The surface this nanobody comes to cover is a stretch of beta strands and neighbouring loops on a Clostridiaceae protein related to bacterial seryl-tRNA synthetase. It mixes hydrophobic, polar and charged side chains.

The target's sequence is: MKPKDQEVTYQIVKSLQVLSANDRGWTKEVNLVSWNGREPRIDIREWNHELNRMSKGMTLTREEATLLFKALQEHLEA

The starting nanobody is: QVQLVESGGGSAQPGGSLRLSCAVSGSNIRVITAGWFRQAPGKQRELVARIYNQIDKINYADSVKGRFTISRDNGWNTVYLQSNSLKPEDSAVYYCNVVLQNLITGPIDNYWGQGTQVTVSS

Folding the sequences together gives this model.
């Protein structure tokens, strides 16, 4: 019998920041995540760690994260 | 190895107070979220209070707002629940829950205590 381990695998390598939370245990987080054993990348999505669930989210390359940082810095410091 | 040890449960009269503590032991860990849940006989486990390390937010169940206060020490070695103005409806087994990251091995995991009984008599 073939197990179901062909699904996407992941490991949160480092928690960077919890951005917000709701009353049902869901947090919006920025993390360093390794998908399918690959090099960790910046990842933004919601998690429910009590239920071991995650939302759809976005994974950013280093270059994309750098551009995002610059854009946010300019907007928030204006 | 992470261990959670709850204490401070027991009996109280209506209107009384109890202070629950959850000692979080382990080396090279970072607590992300801590909370208290409770379960009364015949009922589902419910959130009582939750506190986050990295944002200034605390969740309380509506049934305990204004009466219960969650807190922690600066090192996140102990998480507290100050339970004031206790009612018979507060009688339950109270469980500590911690979401933490092991800083050596890396994963974020969810840990539960064994529970401590709170009984509010009439």
């Amino acid at each position: 019998m073939k197990p179901k381990d062909q699904e996407v695998t992941y490991q949160i390598v480092k928690s960077l920041q919890v951005l917000s939370a709701n009353d049902r245990g869901w947090t919006k987080e920025v993390n360093l995540v390794s998908w399918n054993g690959r090099e960790p990348r910046i990842d933004i999505r919601e998690w429910n760690h009590e239920l071991n669930r995650m939302s759809k989210g976005m994974t950013l390359t280093r270059e994309e994260a750098t551009l995002l940082f610059k854009a946010l810095q300019e907007h928030l410091e204006a | 190895q992470v261990q959670l040890v709850e204490s401070g449960g027991g009996s109280a009269q209506p209107g009384g107070s109890l202070r629950l503590s959850c000692a979080v032991s382990g080396s090279n860990i970072r607590v992300i979220t801590a909370g208290w849940f409770r379960q009364a006989p015949g009922k589902q486990r419910e959130l009582v209070a939750r506190i986050y390390n990295q944002i200034d937010k605390i969740n309380y169940a509506d049934s305990v707002k204004g009466r219960f206060t969650i807190s922690r020490d600066n090192g996140w070695n102990t998480v507290y629940l100050q339970s004031n103005s206790l009612k018979p409806e507060d009688s339950a087994v109270y469980y500590c829950n911690v979401v933490l990251q092991n800083l050596i091995t890396g994963p974020i995991d969810n840990y539960w205590g064994q529970g401590t009984q709170v009984t509010v008599s009439s």

Residues are numbered sequentially along each chain, not by an antibody scheme. All structures and binding effects here are model predictions, and experiments might show something different. Mutations are always in the nanobody, and each mutant is built on, and compared with, the best design so far. At first that is the starting design, which the model cannot place on the target with confidence.

What happens with asparagine in place of Tyr52 and valine in place of Asn59, both in CDR2? The mutant ranks worse. It gives up an aromatic ring at one position and a polar amide at the other, but neither design has a dependable pose from which to read a cause.

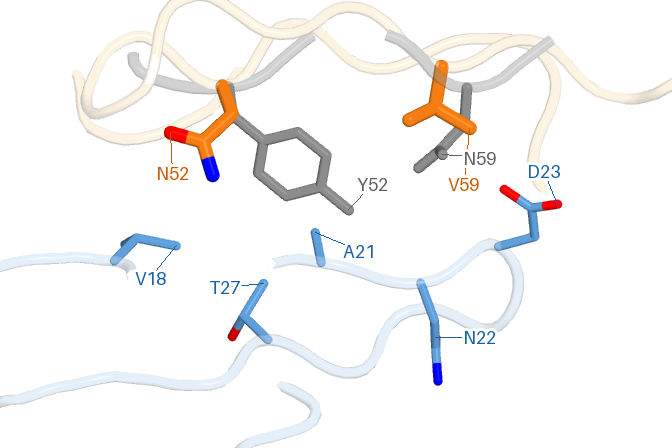
Asparagine in place of Tyr52 and valine in place of Asn59 near target Ala21, Asp23 and Thr27, with old side chains gray, new ones orange and target residues blue. The close-ups each come from a single predicted structure, whose polar contacts are dashed; only those that persist from model to model count as bonds in the text.

How does the nanobody fare with arginine in place of Tyr52 and valine in place of Ile55? Computed binding goes down. CDR2 gains a positive charge and loses some hydrophobic surface, and its position on the target stays uncertain.

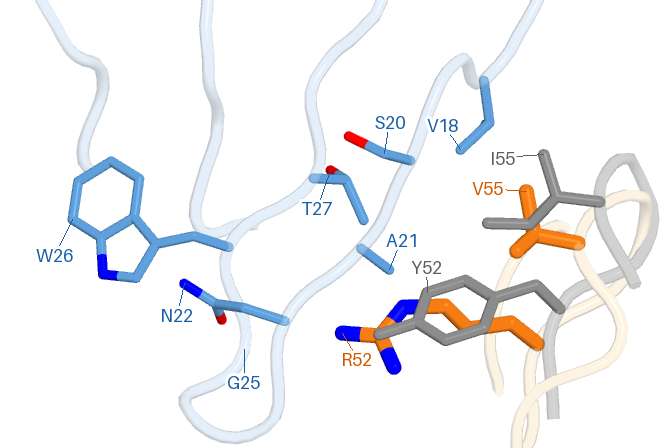
Arginine in place of Tyr52 and valine in place of Ile55, with target Val18, Ala21 and Thr27.

What about valine in place of Ile32, in CDR1, with tyrosine in place of Ile55? This pair is predicted to diminish binding. One side chain shrinks while the other grows, and no trustworthy contacts emerge to explain the result.

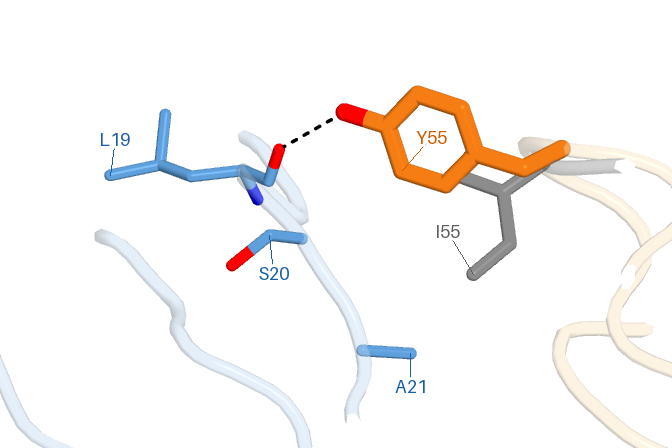
Tyrosine in place of Ile55 by target Leu19, Ser20 and Ala21, with the old binder laid onto the new pose.

What follows from lysine in place of Arg50 and proline in place of Ile55? The design ranks worse. Lysine keeps the charge with fewer hydrogen-bond donors, and proline constrains the CDR2 backbone, but with the binder still unplaced either could be responsible.

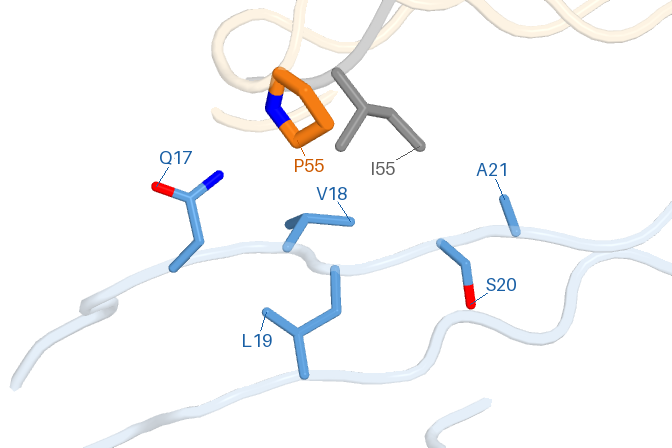
Proline in place of Ile55, with target Gln17 through Ala21.

How do alanine in place of Gln54 and valine in place of Asn59 affect the design? They lower computed binding. Both remove amides that can form hydrogen bonds from CDR2, though the pose is too doubtful to identify any lost partner.

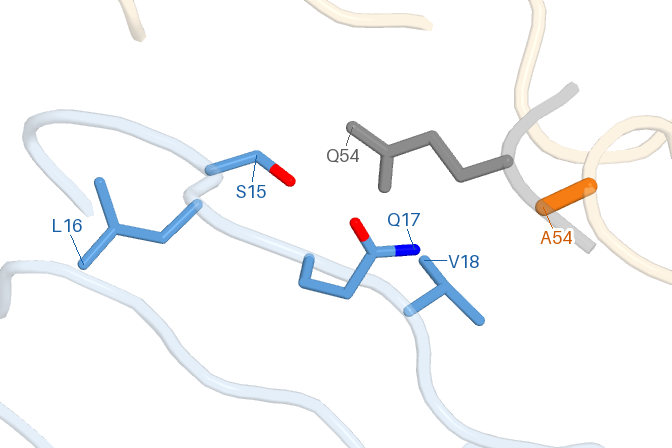
Alanine in place of Gln54, with target Ser15 through Val18.

What if there is histidine in place of both Arg50 and Gln54? The mutant ranks worse. Two flexible side chains become shorter, mostly neutral rings, and the model again settles on no binding position.

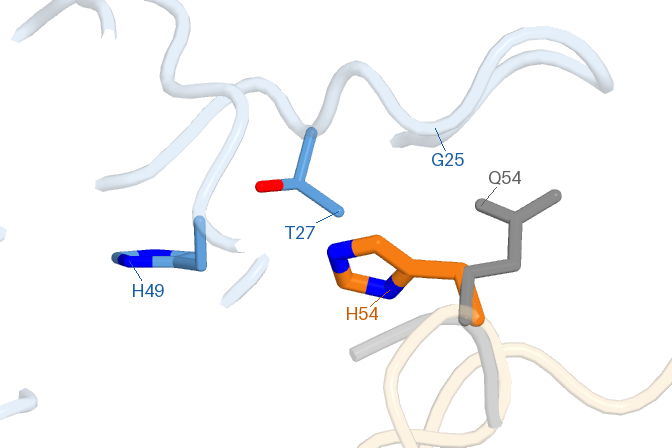
Histidine in place of Gln54 by target Gly25, Thr27 and His49, with the old binder laid onto the new pose.

What comes of phenylalanine in place of Ile55 and, in CDR3, isoleucine in place of Gln101? Predicted binding falls. The added hydrophobic surface yields no reliable pose, so the contacts offer no explanation.

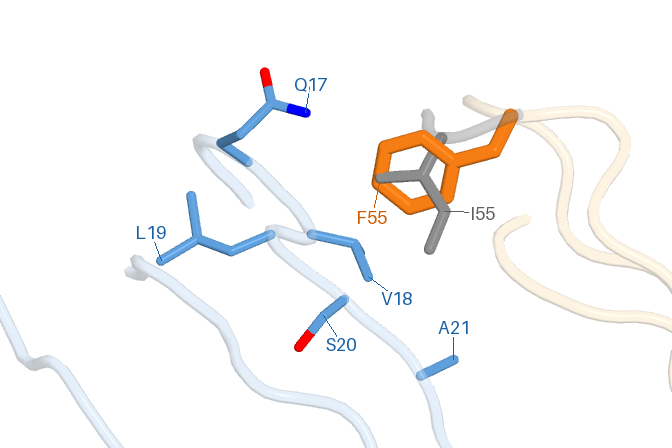
Phenylalanine in place of Ile55, with target Gln17 through Ala21.

Where do proline in place of Lys57 and aspartate in place of Asn59 leave the design? It ranks worse. Both mutations shift CDR2 toward negative charge, but its placement remains unresolved, and the starting sequence is still the best design so far.

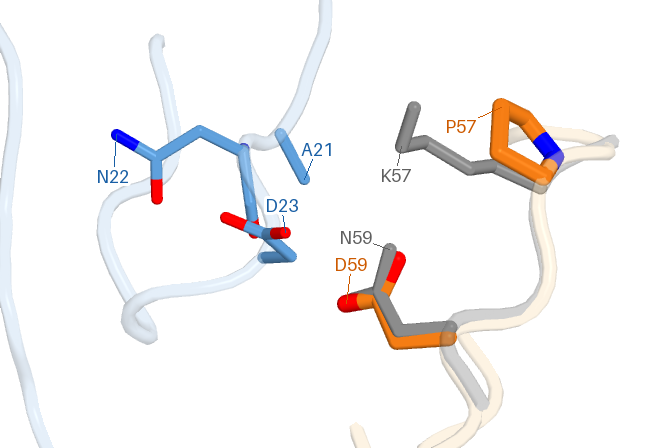
Proline in place of Lys57 and aspartate in place of Asn59, with target Ala21, Asn22 and Asp23.

What is the effect of tyrosine in place of Thr33, in CDR1, and alanine in place of Asn97, at the base of CDR3? The pair is predicted to boost binding, and both mutations are carried forward. There is now a pose to read: Tyr33 lies against target Thr27, while Ala97 has no consistent contact with the target. The ring plausibly reaches a surface that threonine is too short to cover, although Ala97 could help indirectly by altering how the loop sits.

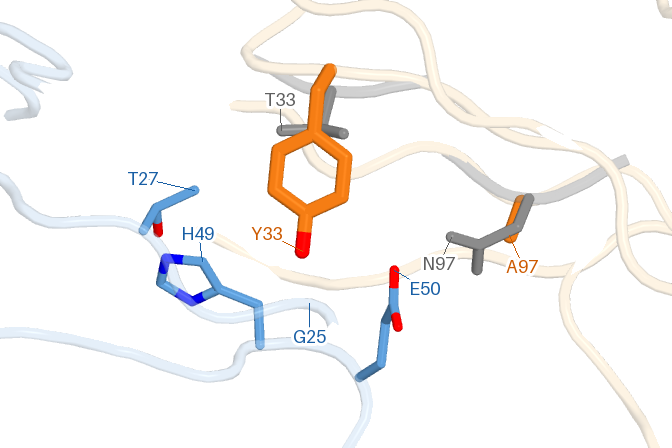
Tyrosine in place of Thr33 and alanine in place of Asn97, with target Gly25, Thr27, His49 and Glu50.

How does CDR3 respond to phenylalanine in place of Gln101 and serine in place of Pro107? Computed binding goes up sharply, making this the best design so far. Gln101 hydrogen-bonds to the backbone of target Val13 and Ser15 and rests against Lys14 and Ser15. Phe101 gives up those bonds and lies across all three residues. Pro107 only grazes target Gln11 and Ile12, and Ser107 grazes just Ile12. Elsewhere, the nanobody's Arg30 gains a hydrogen bond and close contact with target Ser15. Covering the strand with a ring may be worth more than the lost bonds, but the freer backbone of serine could also contribute.

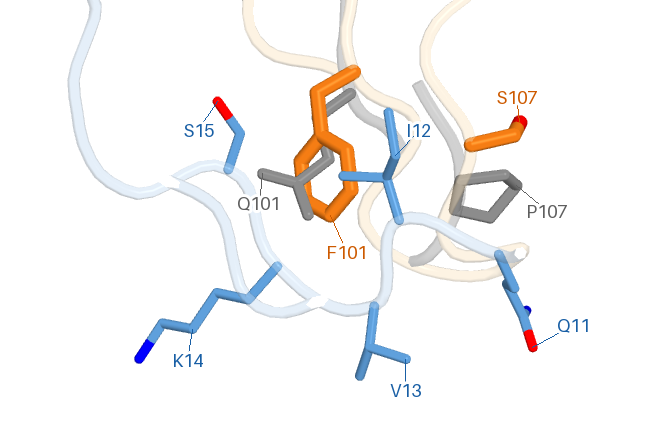
Phenylalanine in place of Gln101 and serine in place of Pro107, with target Gln11 through Ser15.

What results from lysine in place of Tyr33 and alanine in place of Ile55? The mutant ranks far worse. In the best design so far, Tyr33 touches target Thr27 and Glu50 and hydrogen-bonds to the latter, while Ile55 covers target Val18, Ser20 and Ala21. The mutant can no longer be placed reliably. Lysine could in principle pair with the glutamate, but losing both the ring and the branched side chain probably removes too much close-fitting surface.

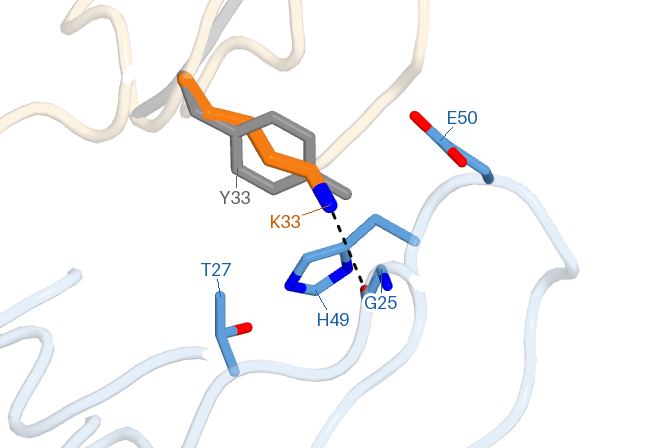
Lysine in place of Tyr33, with target Gly25, Thr27, His49 and Glu50.

What do tyrosine in place of Arg30, in CDR1, and alanine in place of Asn59 do? They are predicted to diminish binding greatly. Arg30 sits against target Ser15 and hydrogen-bonds to its backbone and side chain, whereas Tyr30 finds no lasting contact. Asn59 hydrogen-bonds to target Asp23, which Ala59 merely brushes. The bond from the nanobody's Tyr33 to target Glu50 disappears too. The scattered loss of polar contacts likely explains the drop, though the two mutations cannot be separated.

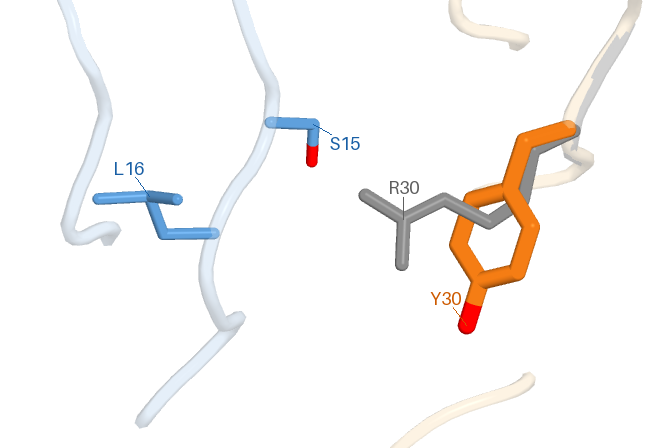
Tyrosine in place of Arg30, with target Ser15 and Leu16.

What happens with asparagine in place of Arg50 and serine in place of Gln54? Computed binding goes down steeply. Arg50 forms a salt bridge with target Glu50 and a hydrogen bond to the backbone of target Asp23. Gln54 lies along target Gln17 and bonds to the backbone of Val18. The mutant's pose is uncertain. Both replacements are polar but shorter, so they may fall short of these partners, and asparagine has no charge to offer the glutamate.

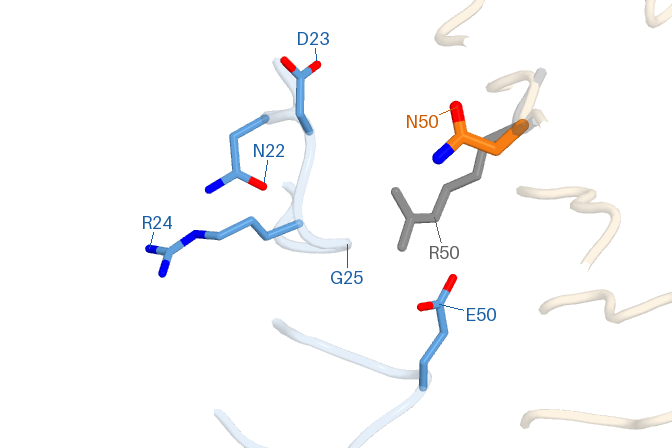
Asparagine in place of Arg50 by target Asp23 and Glu50, with the mutant laid onto the earlier design's pose.

How about glutamine in place of Arg50 with arginine in place of Ser107? This mutant ranks far worse, and the model loses confidence in its placement. Glutamine is longer than asparagine but equally unable to form the salt bridge with target Glu50. Meanwhile a long, charged side chain arrives where serine only skims target Ile12. The result fits a need for Arg50, without isolating it.

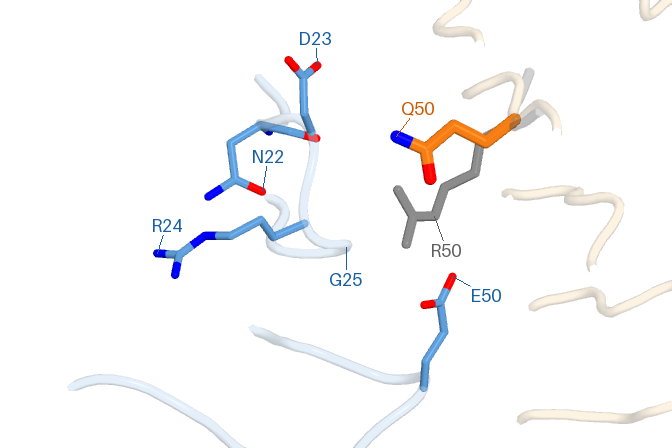
Glutamine in place of Arg50 by target Asp23 and Glu50, with the mutant laid onto the earlier design's pose.

What is the outcome of serine in place of Lys57 and tyrosine in place of Asn59? Predicted binding drops heavily. Lys57 runs along target Ala21 and Asn22 and forms a salt bridge with Asp23, the same aspartate to which Asn59 hydrogen-bonds. With both replaced, no dependable pose remains. This acidic spot seems to suit a positive charge and a compact donor better than a short hydroxyl and a bulky ring.

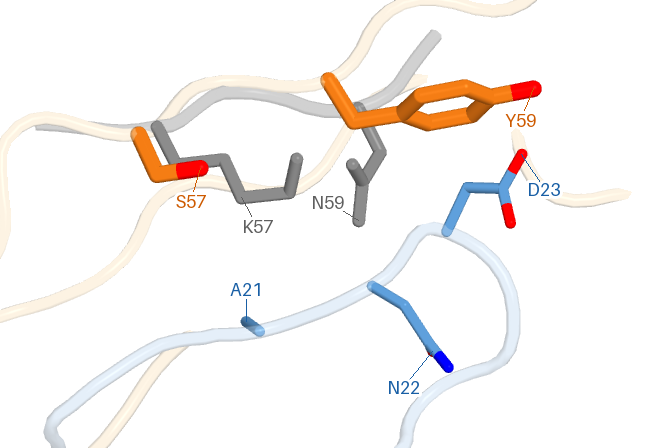
Serine in place of Lys57 and tyrosine in place of Asn59, with target Ala21, Asn22 and Asp23.

How do threonine in place of Ser107 and tryptophan in place of Ile108 compare? They rank far worse. Ser107 has only a glancing contact with target Ile12, but Ile108 fits against both target Ile12 and His49. The mutant has no clear position on the target. Tryptophan may be too large for that space, although the branching of threonine could also disturb CDR3.

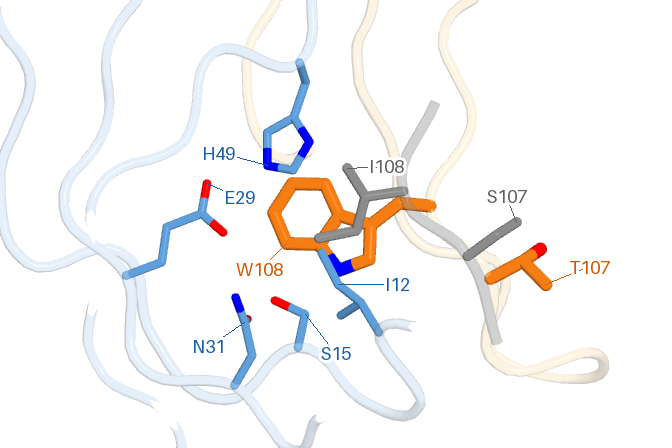
Threonine in place of Ser107 and tryptophan in place of Ile108, with target Ile12, Ser15 and His49.

What follows from arginine in place of Tyr33 and, in CDR3, serine in place of Gly106? Computed binding goes down by a wide margin. Arg33 makes a salt bridge with target Glu50 and bonds to the backbone of target Gly25, but lacks tyrosine's contact with Thr27. Gly106 lightly touches target Gln11 through Val13, whereas Ser106 bonds through its backbone to Gln11 and rests on Val13. Elsewhere, the nanobody's Gln54 gains contact with target Val18, Arg30 loses its side-chain bond and close contact with target Ser15, and Asn110 leaves target Glu50. The new polar bonds apparently do not repay the losses. As with lysine, a positive charge at position 33 seems a poor substitute for the ring.

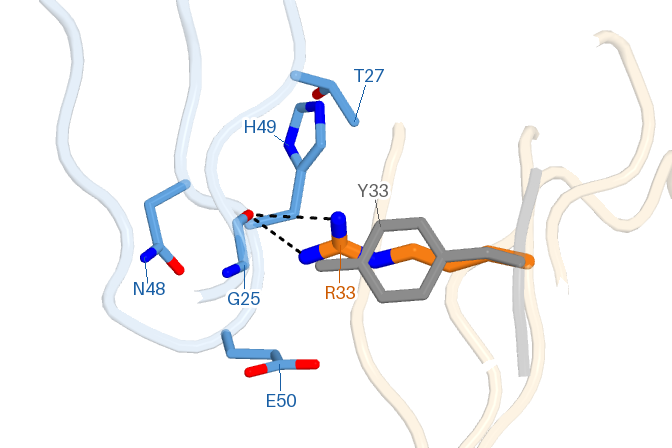
Arginine in place of Tyr33, with target Gly25, Thr27, His49 and Glu50.

What comes of phenylalanine in place of Gly106 and alanine in place of Asn110, both in CDR3? These mutations are predicted to boost binding, and both are kept. Where glycine hardly meets the target, Phe106 lies against target Gln11 and Val13. Asn110 rests on target Glu50, while Ala110 only brushes it and His49. The nanobody's Lys57 also loses contact with target Asn22. Extra coverage of the strand is the likeliest source of the gain, though neither mutation is tested alone.

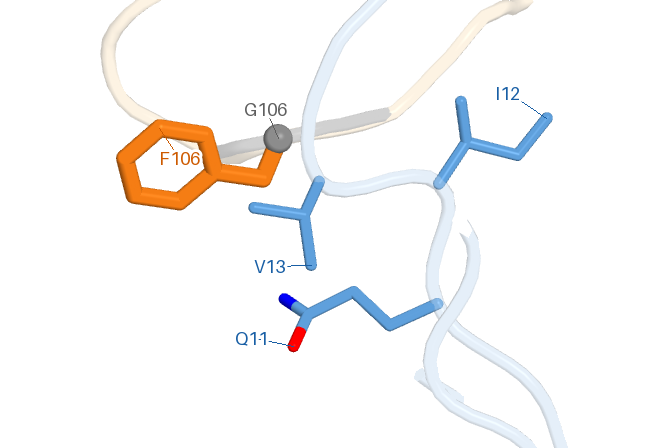
Phenylalanine in place of Gly106, with target Gln11, Ile12 and Val13.

This last mutant is the best overall. It carries Tyr33, Ala97, Phe101, Phe106, Ser107 and Ala110, ranks far better than the start, and has a confidently predicted interface.

Its sequence is: QVQLVESGGGSAQPGGSLRLSCAVSGSNIRVIYAGWFRQAPGKQRELVARIYNQIDKINYADSVKGRFTISRDNGWNTVYLQSNSLKPEDSAVYYCAVVLFNLITFSIDAYWGQGTQVTVSS

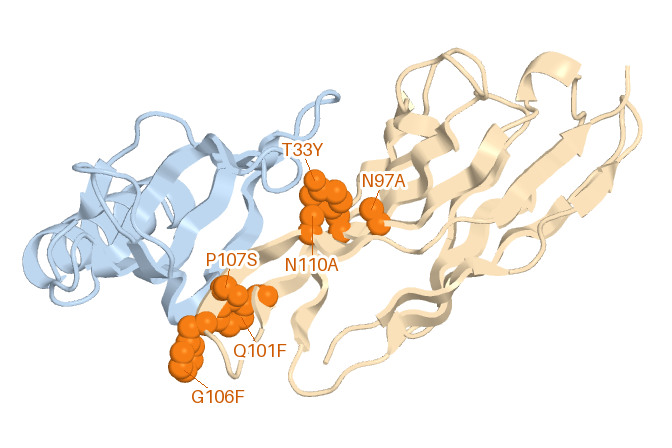
The final complex, with the target pale blue, the nanobody pale orange and side chains that differ from the start as orange spheres.

The predictions favor a binder that covers the target's strand from Gln11 to Ser15 with aromatic and hydrophobic side chains. Phe101 and Phe106 do this in CDR3, with Ile108 spanning target Ile12 and His49, and the backbone of Thr105 bonding to target Gln11. In CDR1, they favor tyrosine at position 33, reaching target Thr27 and Glu50, and arginine at position 30, bonding to target Ser15.

In CDR2, the models prefer long, positive side chains opposite the target's acids: Arg50 for target Glu50, and Lys57, beside a compact Asn59, for target Asp23. Gln54 supplies a hydrogen bond to the target backbone at Val18, while Ile55 and Tyr52 cover the surface around target Ala21.

The predictions argue against neutralizing those charges, shortening the contacting CDR2 side chains, trading the ring at position 33 for a positive charge, or adding bulk at positions 107 and 108. Because every mutant carries a pair of mutations, each preference for a single position remains an inference.